# Side-chain replacements in a minibinder for a UPF0235 protein

A surface rich in lysine and arginine poses a difficult chemical problem. Its flexible, charged side chains are well solvated, so a binder must repay any water it displaces with ion pairs, hydrogen bonds or nonpolar packing. The target here, UPF0235 protein KKA62_03915 from the DPANN group, presented such a surface, with leucine and isoleucine set among its basic residues. All structures and outcomes below came from computational prediction, and none was verified experimentally.

Target sequence, possibly a single domain: MNKDINVNNHMNINNYIINNLIKIKVVPNSKKTELKEENNRLKLHLQAVPDKGKANQALVKFFKKEYNLNVEIKSGKTSREKILKIWE

Starting 90-residue minibinder: QLAKLIIFETFVRILNELLGEGDKDRKDLIEIFREAISDGATVKQLIQTIYMLFDFIPENLANEEGGWDDEDDEDEDEKKKKKKKKKKKQ

Backbone model:
Amino acid sequence: MNKDINVNNHMNINNYIINNLIKIKVVPNSKKTELKEENNRLKLHLQAVPDKGKANQALVKFFKKEYNLNVEIKSGKTSREKILKIWE
Amino acid sequence: QLAKLIIFETFVRILNELLGEGDKDRKDLIEIFREAISDGATVKQLIQTIYMLFDFIPENLANEEGGWDDEDDEDEDEKKKKKKKKKKKQ
């Protein structure tokens, strides 16, 4: 039970992982890159420019860096609404 | 295993009715579900996956308005919109 609130200074996403899948919405042009829960939805705020190639790369890099998760965008590569698969 | 196949076939039929044959998300969603079965997901997990995928579809269609580029092609959406307006006017 120790440090269950802010273990890694990151939001706990376990409730949003379903069968190694995560549904998220990307909010570009944010001041900070961070993952938030808003209205029972997982939102990833990105500093990256709204270039879809760079945003997708930043998304993958964020999950690897902050959660040590390898993710792949399975649906919504060109959309704000995305479904990710966790590979480990 | 039979239950998982029935669930998969039902999911595909529903997607075909909701998204139409040309929808890019339909193919992706079918593959996501097929991979979940291949990865050994239980029937409960597959049902949970179905809820997530169907929640994704309505939000992607109805509420695309706030945030990312509405046109996904990165082909100067402002110029395309202006050209469409001119053609519509003629």

Initially, binder Ile32, Met52 and Phe56 packed against the target's strands, flanked by acidic side chains from helices 2 and 3, while Trp68 reached out from a loop. Each design was built on, and compared with, the best so far, termed the parent.

## A41L + M52E + F56N + E74W

This design was a far poorer predicted binder and could not be placed reliably on the target. Binder Met52 had packed against target Ile18, Leu21, Ile22 and Lys23, and Phe56 against a neighbouring patch including Ile83. Putting a carboxylate on a largely nonpolar surface was plausibly costly, although the accompanying replacements may have contributed.

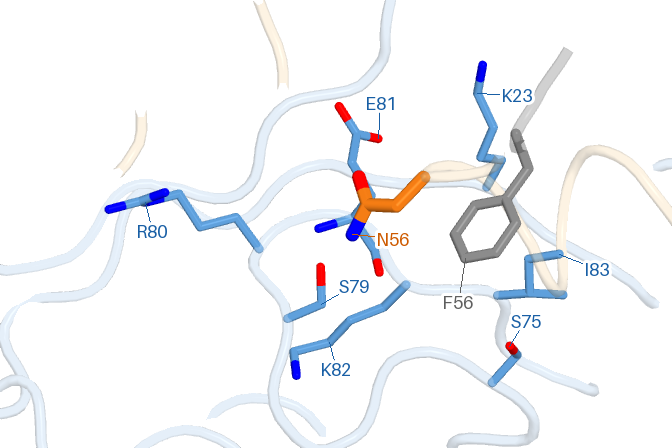
F56N on the parent's pose near target Lys23, Glu81 and Ile83, with the old side chain gray, the new one orange and target residues blue. The close-ups each come from a single predicted structure, whose polar contacts are dashed; the text counts only contacts that most of the models share.

## F56L + G67A + D70N + E74D

The modelled interface deteriorated with these replacements. The binder shifted, and Leu56 kept none of the phenylalanine's packing. Binder Glu59 also lost its salt bridges to target Lys23 and Arg41, and Asp25 its hydrogen bond to target Ser75. The replaced loop residues had made little or no contact.

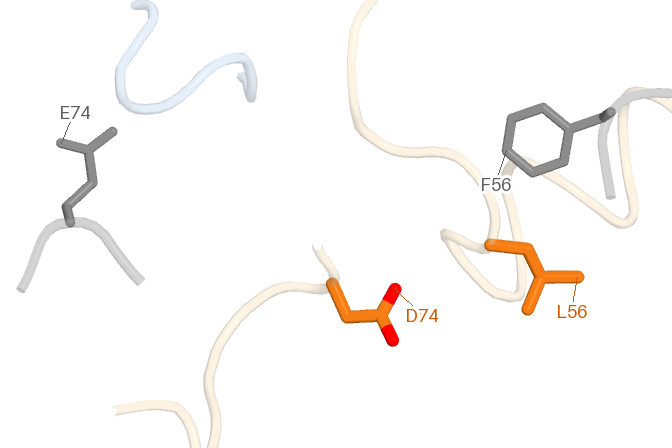
F56L + E74D, with the parent laid onto the new pose and no target residue close enough to draw.

## D25F + T49R + E59N + E74Q

A large predicted loss followed, with no dependable pose. The design removed the carboxylates that had engaged target Ser75, Lys23 and Arg41, and put a bulky cation where binder Thr49 had grazed target Ile18, Asn19 and Leu21. Lost charge complementarity and crowding were both possible causes.

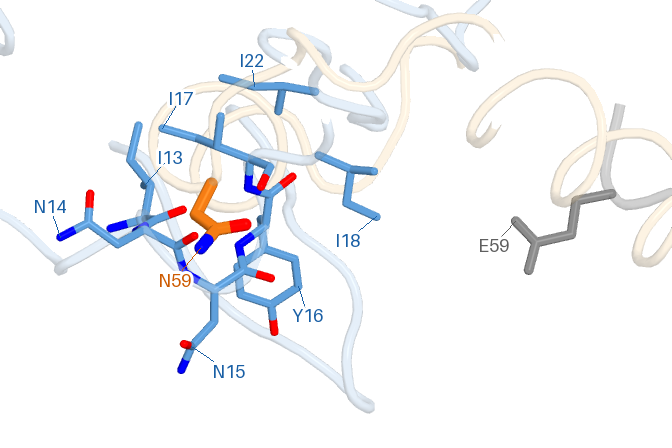
E59N on the parent's pose, with target Ile13 to Ile18 and Ile22.

## D25N

Alone, D25N left predicted binding essentially unchanged and was not retained. The amide, in helix 2, only brushed target Ser75 and Gly76, suggesting that the aspartate's charge and its hydrogen bond to Ser75 contributed little.

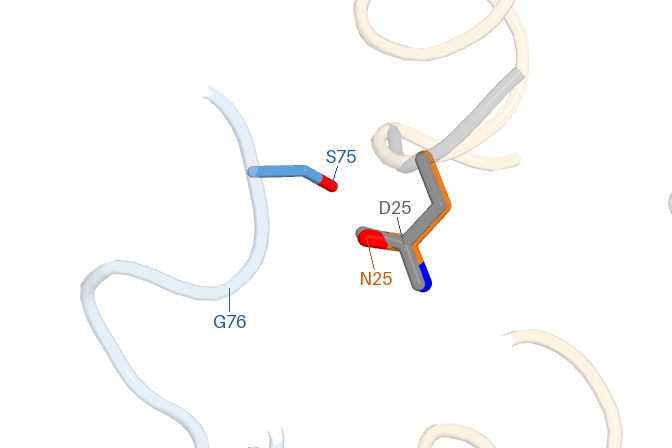
D25N beside target Ser75 and Gly76.

## L29F + E35K + D39Y + D72K

Together these were expected to hurt severely, and the complex became too uncertain to interpret. On helix 2, Glu35 had paired with target Lys74 and Lys85, and Asp39 with Lys85. Removing those acids while adding lysines probably turned attraction into repulsion.

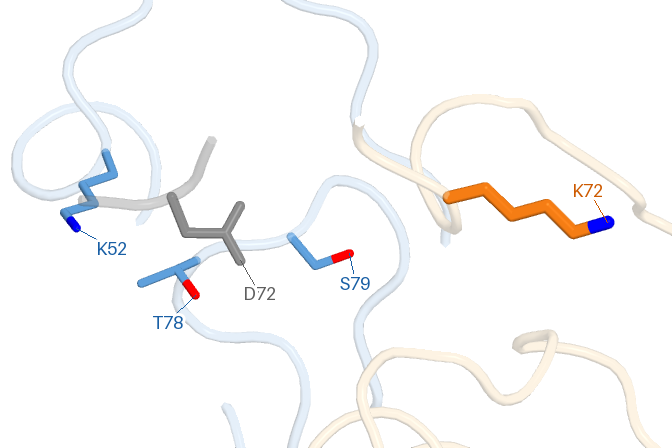
D72K on the parent's pose near target Lys52, Thr78 and Ser79.

## N60A + W68Y + D69S + D70E

This combination was neutral in the prediction and left the parent in place. In a shifted pose, binder Ala60 lacked the hydrogen bond to target Ser79, and Tyr68 gave up the tryptophan's packing on target Val26, Pro28, Ala55 and Arg80. A new backbone hydrogen bond between binder Ser69 and target Arg80 may have compensated.

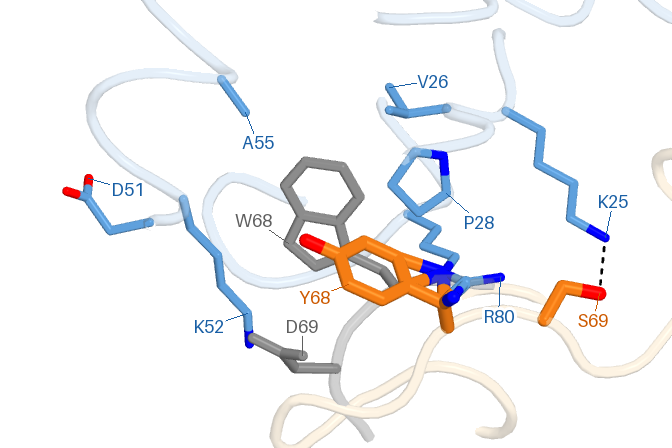
W68Y + D69S near target Val26, Pro28, Lys52 and Arg80.

## A62G

No appreciable predicted change came from A62G, which was set aside. Neither residue at this helix 3 position touched the target consistently. The hydrogen bond from binder Asp25 to target Ser75 disappeared, again at no evident cost.

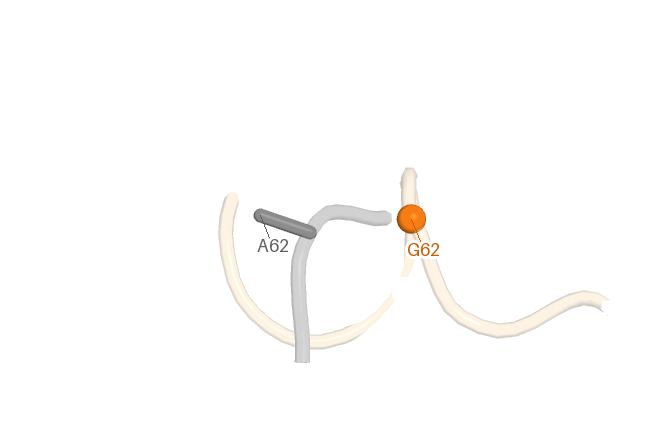
A62G, with no target residue close enough to draw.

## L29M + E35Y + E59F + D69L

The modelled interface deteriorated sharply, leaving no credible binding mode. Aromatic rings replaced the glutamates that had paired with target Lys74 and Lys85 on one side and Lys23 and Arg41 on the other. Neutral bulk appeared a poor substitute for these acids, though no individual effect could be separated.

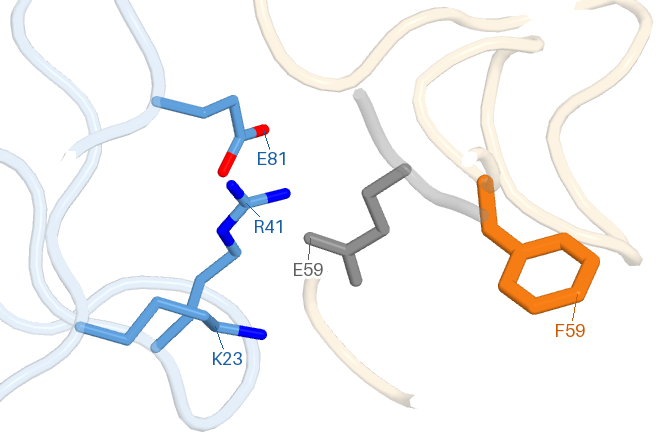
E59F near target Lys23, Arg41 and Glu81.

## A36P + F56Y + W68Y + D72S

These replacements yielded a poorer predicted binder. Binder Tyr56 preserved the ring's packing and added hydrogen bonds to target Ser75 and the Gly76 backbone, while Tyr68 bonded to target Ser79 and Lys82. Such gains did not explain the outcome. Pro36, lacking a backbone NH, may have destabilised helix 2.

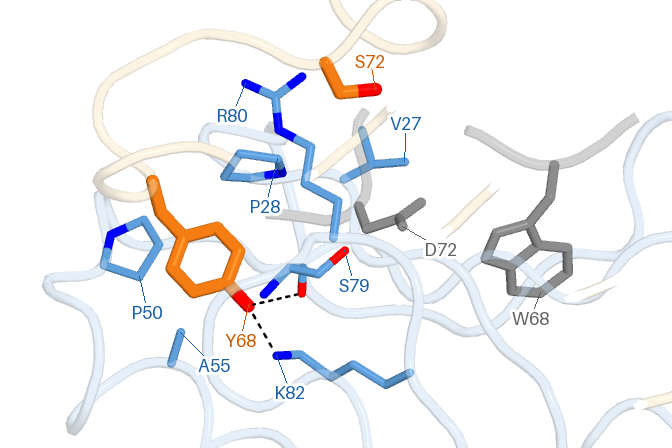
W68Y + D72S, with the parent laid onto the new pose, near target Pro28, Ser79, Arg80 and Lys82.

## L29F + L53V + D69E + D73S

The result was a predicted loss. Binder Phe29 packed on target Ser75 and Ile83, which leucine had only skimmed, but binder Asp25 and Phe56 lost their hold on Ser75, and Asn60 its bond to target Ser79. The larger ring may have displaced its neighbours; the other replaced positions showed no change in contact.

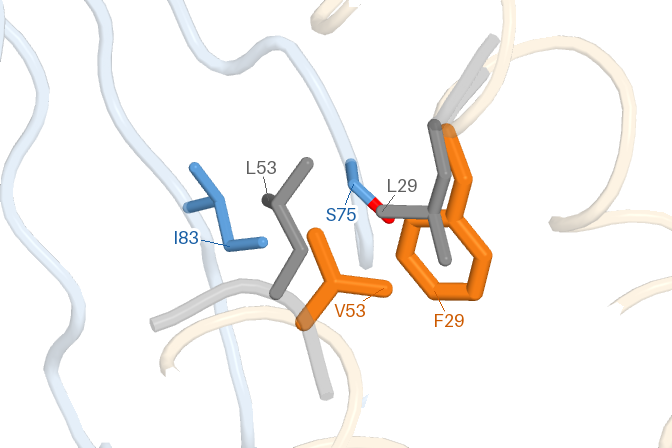
L29F + L53V beside target Ser75 and Ile83.

## D28H + A36T + E59K + E74N

This set was expected to hurt. Binder His28 loosened the packing on target Lys74 and Ser75, and Lys59 exchanged salt bridges for a like-charge approach to target Arg41. These changes apparently outweighed the new packing of binder Thr36 on target Asn19.

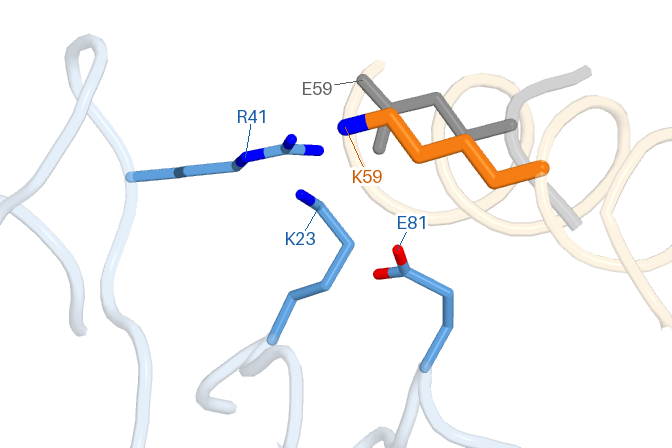
E59K near target Lys23, Arg41 and Glu81.

## A36Q + F56A + N60L + D70E

The modelled interface improved, and this design became the parent. Where alanine had scarcely reached the target's Asn19 loop, Gln36 hydrogen-bonded to both that residue and its backbone, as suits a long side chain ending in a donor and acceptor. Binder Gln45 also engaged Asn19. Binder Ala56 and Leu60 packed on target Glu81, though most of the former ring's contacts were gone, as were the salt bridges from binder Asp39 to target Lys85 and Glu59 to Lys23. The gain belonged to the combination, but showed that position 56 did not require a ring.

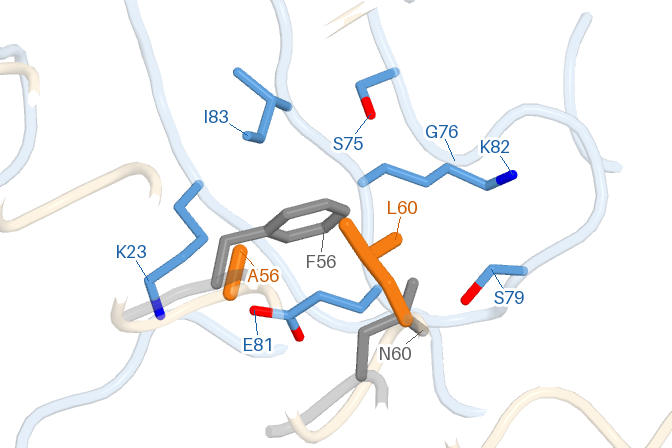
F56A + N60L near target Lys23, Ser75, Glu81 and Ile83.

## D39K + D55E + A56Y + E59K

Predicted binding held about level, and the parent was kept. Binder Tyr56 restored broad packing and hydrogen-bonded to target Ser75 and Gly76, while Glu55 preserved the salt bridge to target Lys23. However, the new lysines faced target Lys85, Lys23 and Arg41, the pose moved, and binder Gln36 lost a hydrogen bond to target Asn19. Gains and penalties may have cancelled.

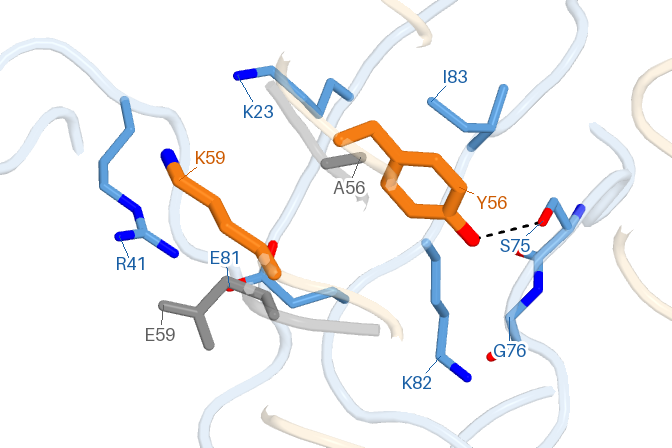
A56Y + E59K near target Lys23, Arg41, Ser75 and Gly76.

## E71D

E71D made little difference to the prediction and was not adopted. The glutamate had no persistent contact, and the shorter loop residue merely grazed target Arg80.

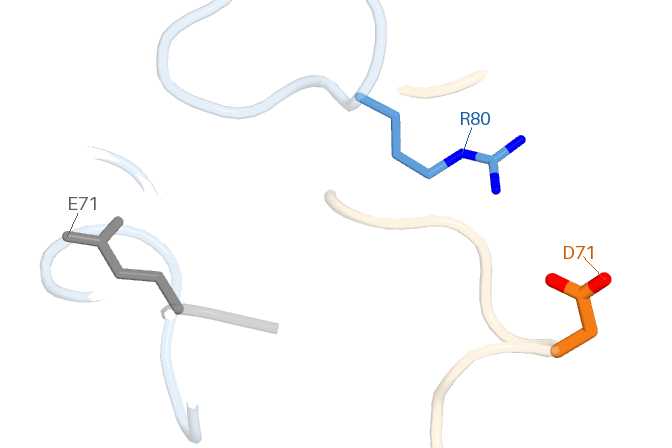
E71D near target Arg80, with the parent laid onto the new pose.

## D23H

D23H produced a predicted gain and was carried forward. Neither side chain held a contact, but the adjacent binder Lys24 gained a hydrogen bond to target Thr78. The effect was presumably indirect, perhaps through repositioning of this loop.

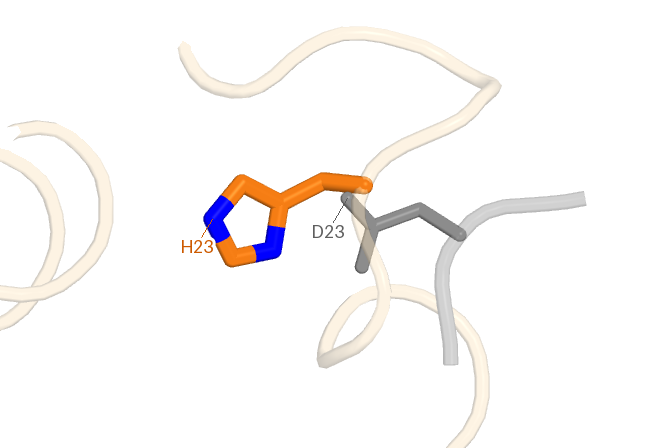
D23H, with no target residue close enough to draw.

## D39E + A41F + G66F + E71D

These replacements gave a better predicted binder and were retained. The longer Glu39 recovered the salt bridge to target Lys85. In the binder's loops, previously unengaged positions now packed on the target: Phe41 on Asn19, Phe66 on Arg80 and Asp71 on Lys52. Aromatic rings can lie against amide and guanidinium groups, which may explain their fit. Since E71D alone had been neutral, the other replacements probably mattered more.

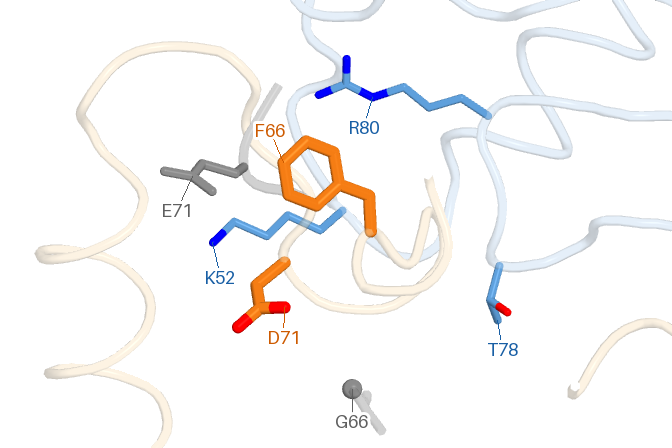
G66F + E71D near target Lys52, Thr78 and Arg80, with the parent laid onto the new pose.

## The resulting design

The best design carried D23H + A36Q + D39E + A41F + F56A + N60L + G66F + D70E + E71D. It was a far better predicted binder than the start, with a confidently modelled interface.

Final sequence: QLAKLIIFETFVRILNELLGEGHKDRKDLIEIFREQISEGFTVKQLIQTIYMLFDAIPELLANEEFGWDEDDDEDEDEKKKKKKKKKKKQ

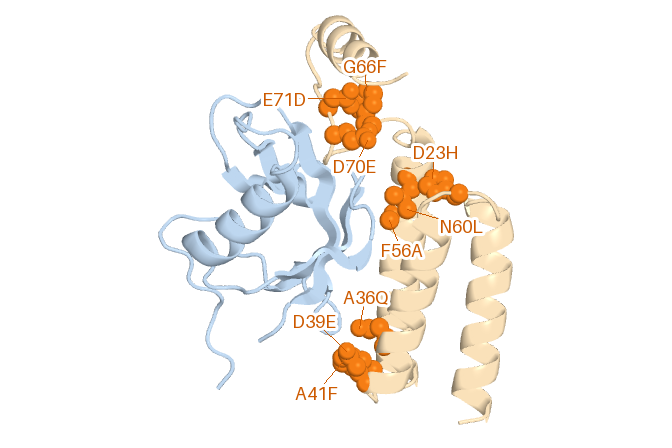
The final complex, with the target pale blue, the binder pale orange and side chains differing from the start as orange spheres.

## What the target asks of a binder

The predictions favoured a nonpolar centre bordered by acids. Binder Ile32 and Met52 covered the target's Leu21 and Ile83 patch, and Trp68 packed on target Val26, Pro28, Leu46 and Ala55. Carboxylates at binder positions 35 and 39 met target Lys74 and Lys85, while those at 55 and 59 met Lys23, Lys25 and Arg41. At the margins, the favoured combinations placed glutamine at 36 and phenylalanine at 41 against target Asn19, alanine at 56 and leucine at 60 against Glu81, and phenylalanine at 66 against Arg80. Histidine at 23 was the only replacement with a predicted benefit in isolation.

The predictions argued against charging Met52, removing Glu35, enlarging Thr49 to arginine or placing proline in helix 2, although each was tested only alongside other replacements. No design that replaced binder Glu59 or faced the basic residues with new lysines improved, and extra contacts from tyrosine at 56 did not by themselves ensure a predicted gain.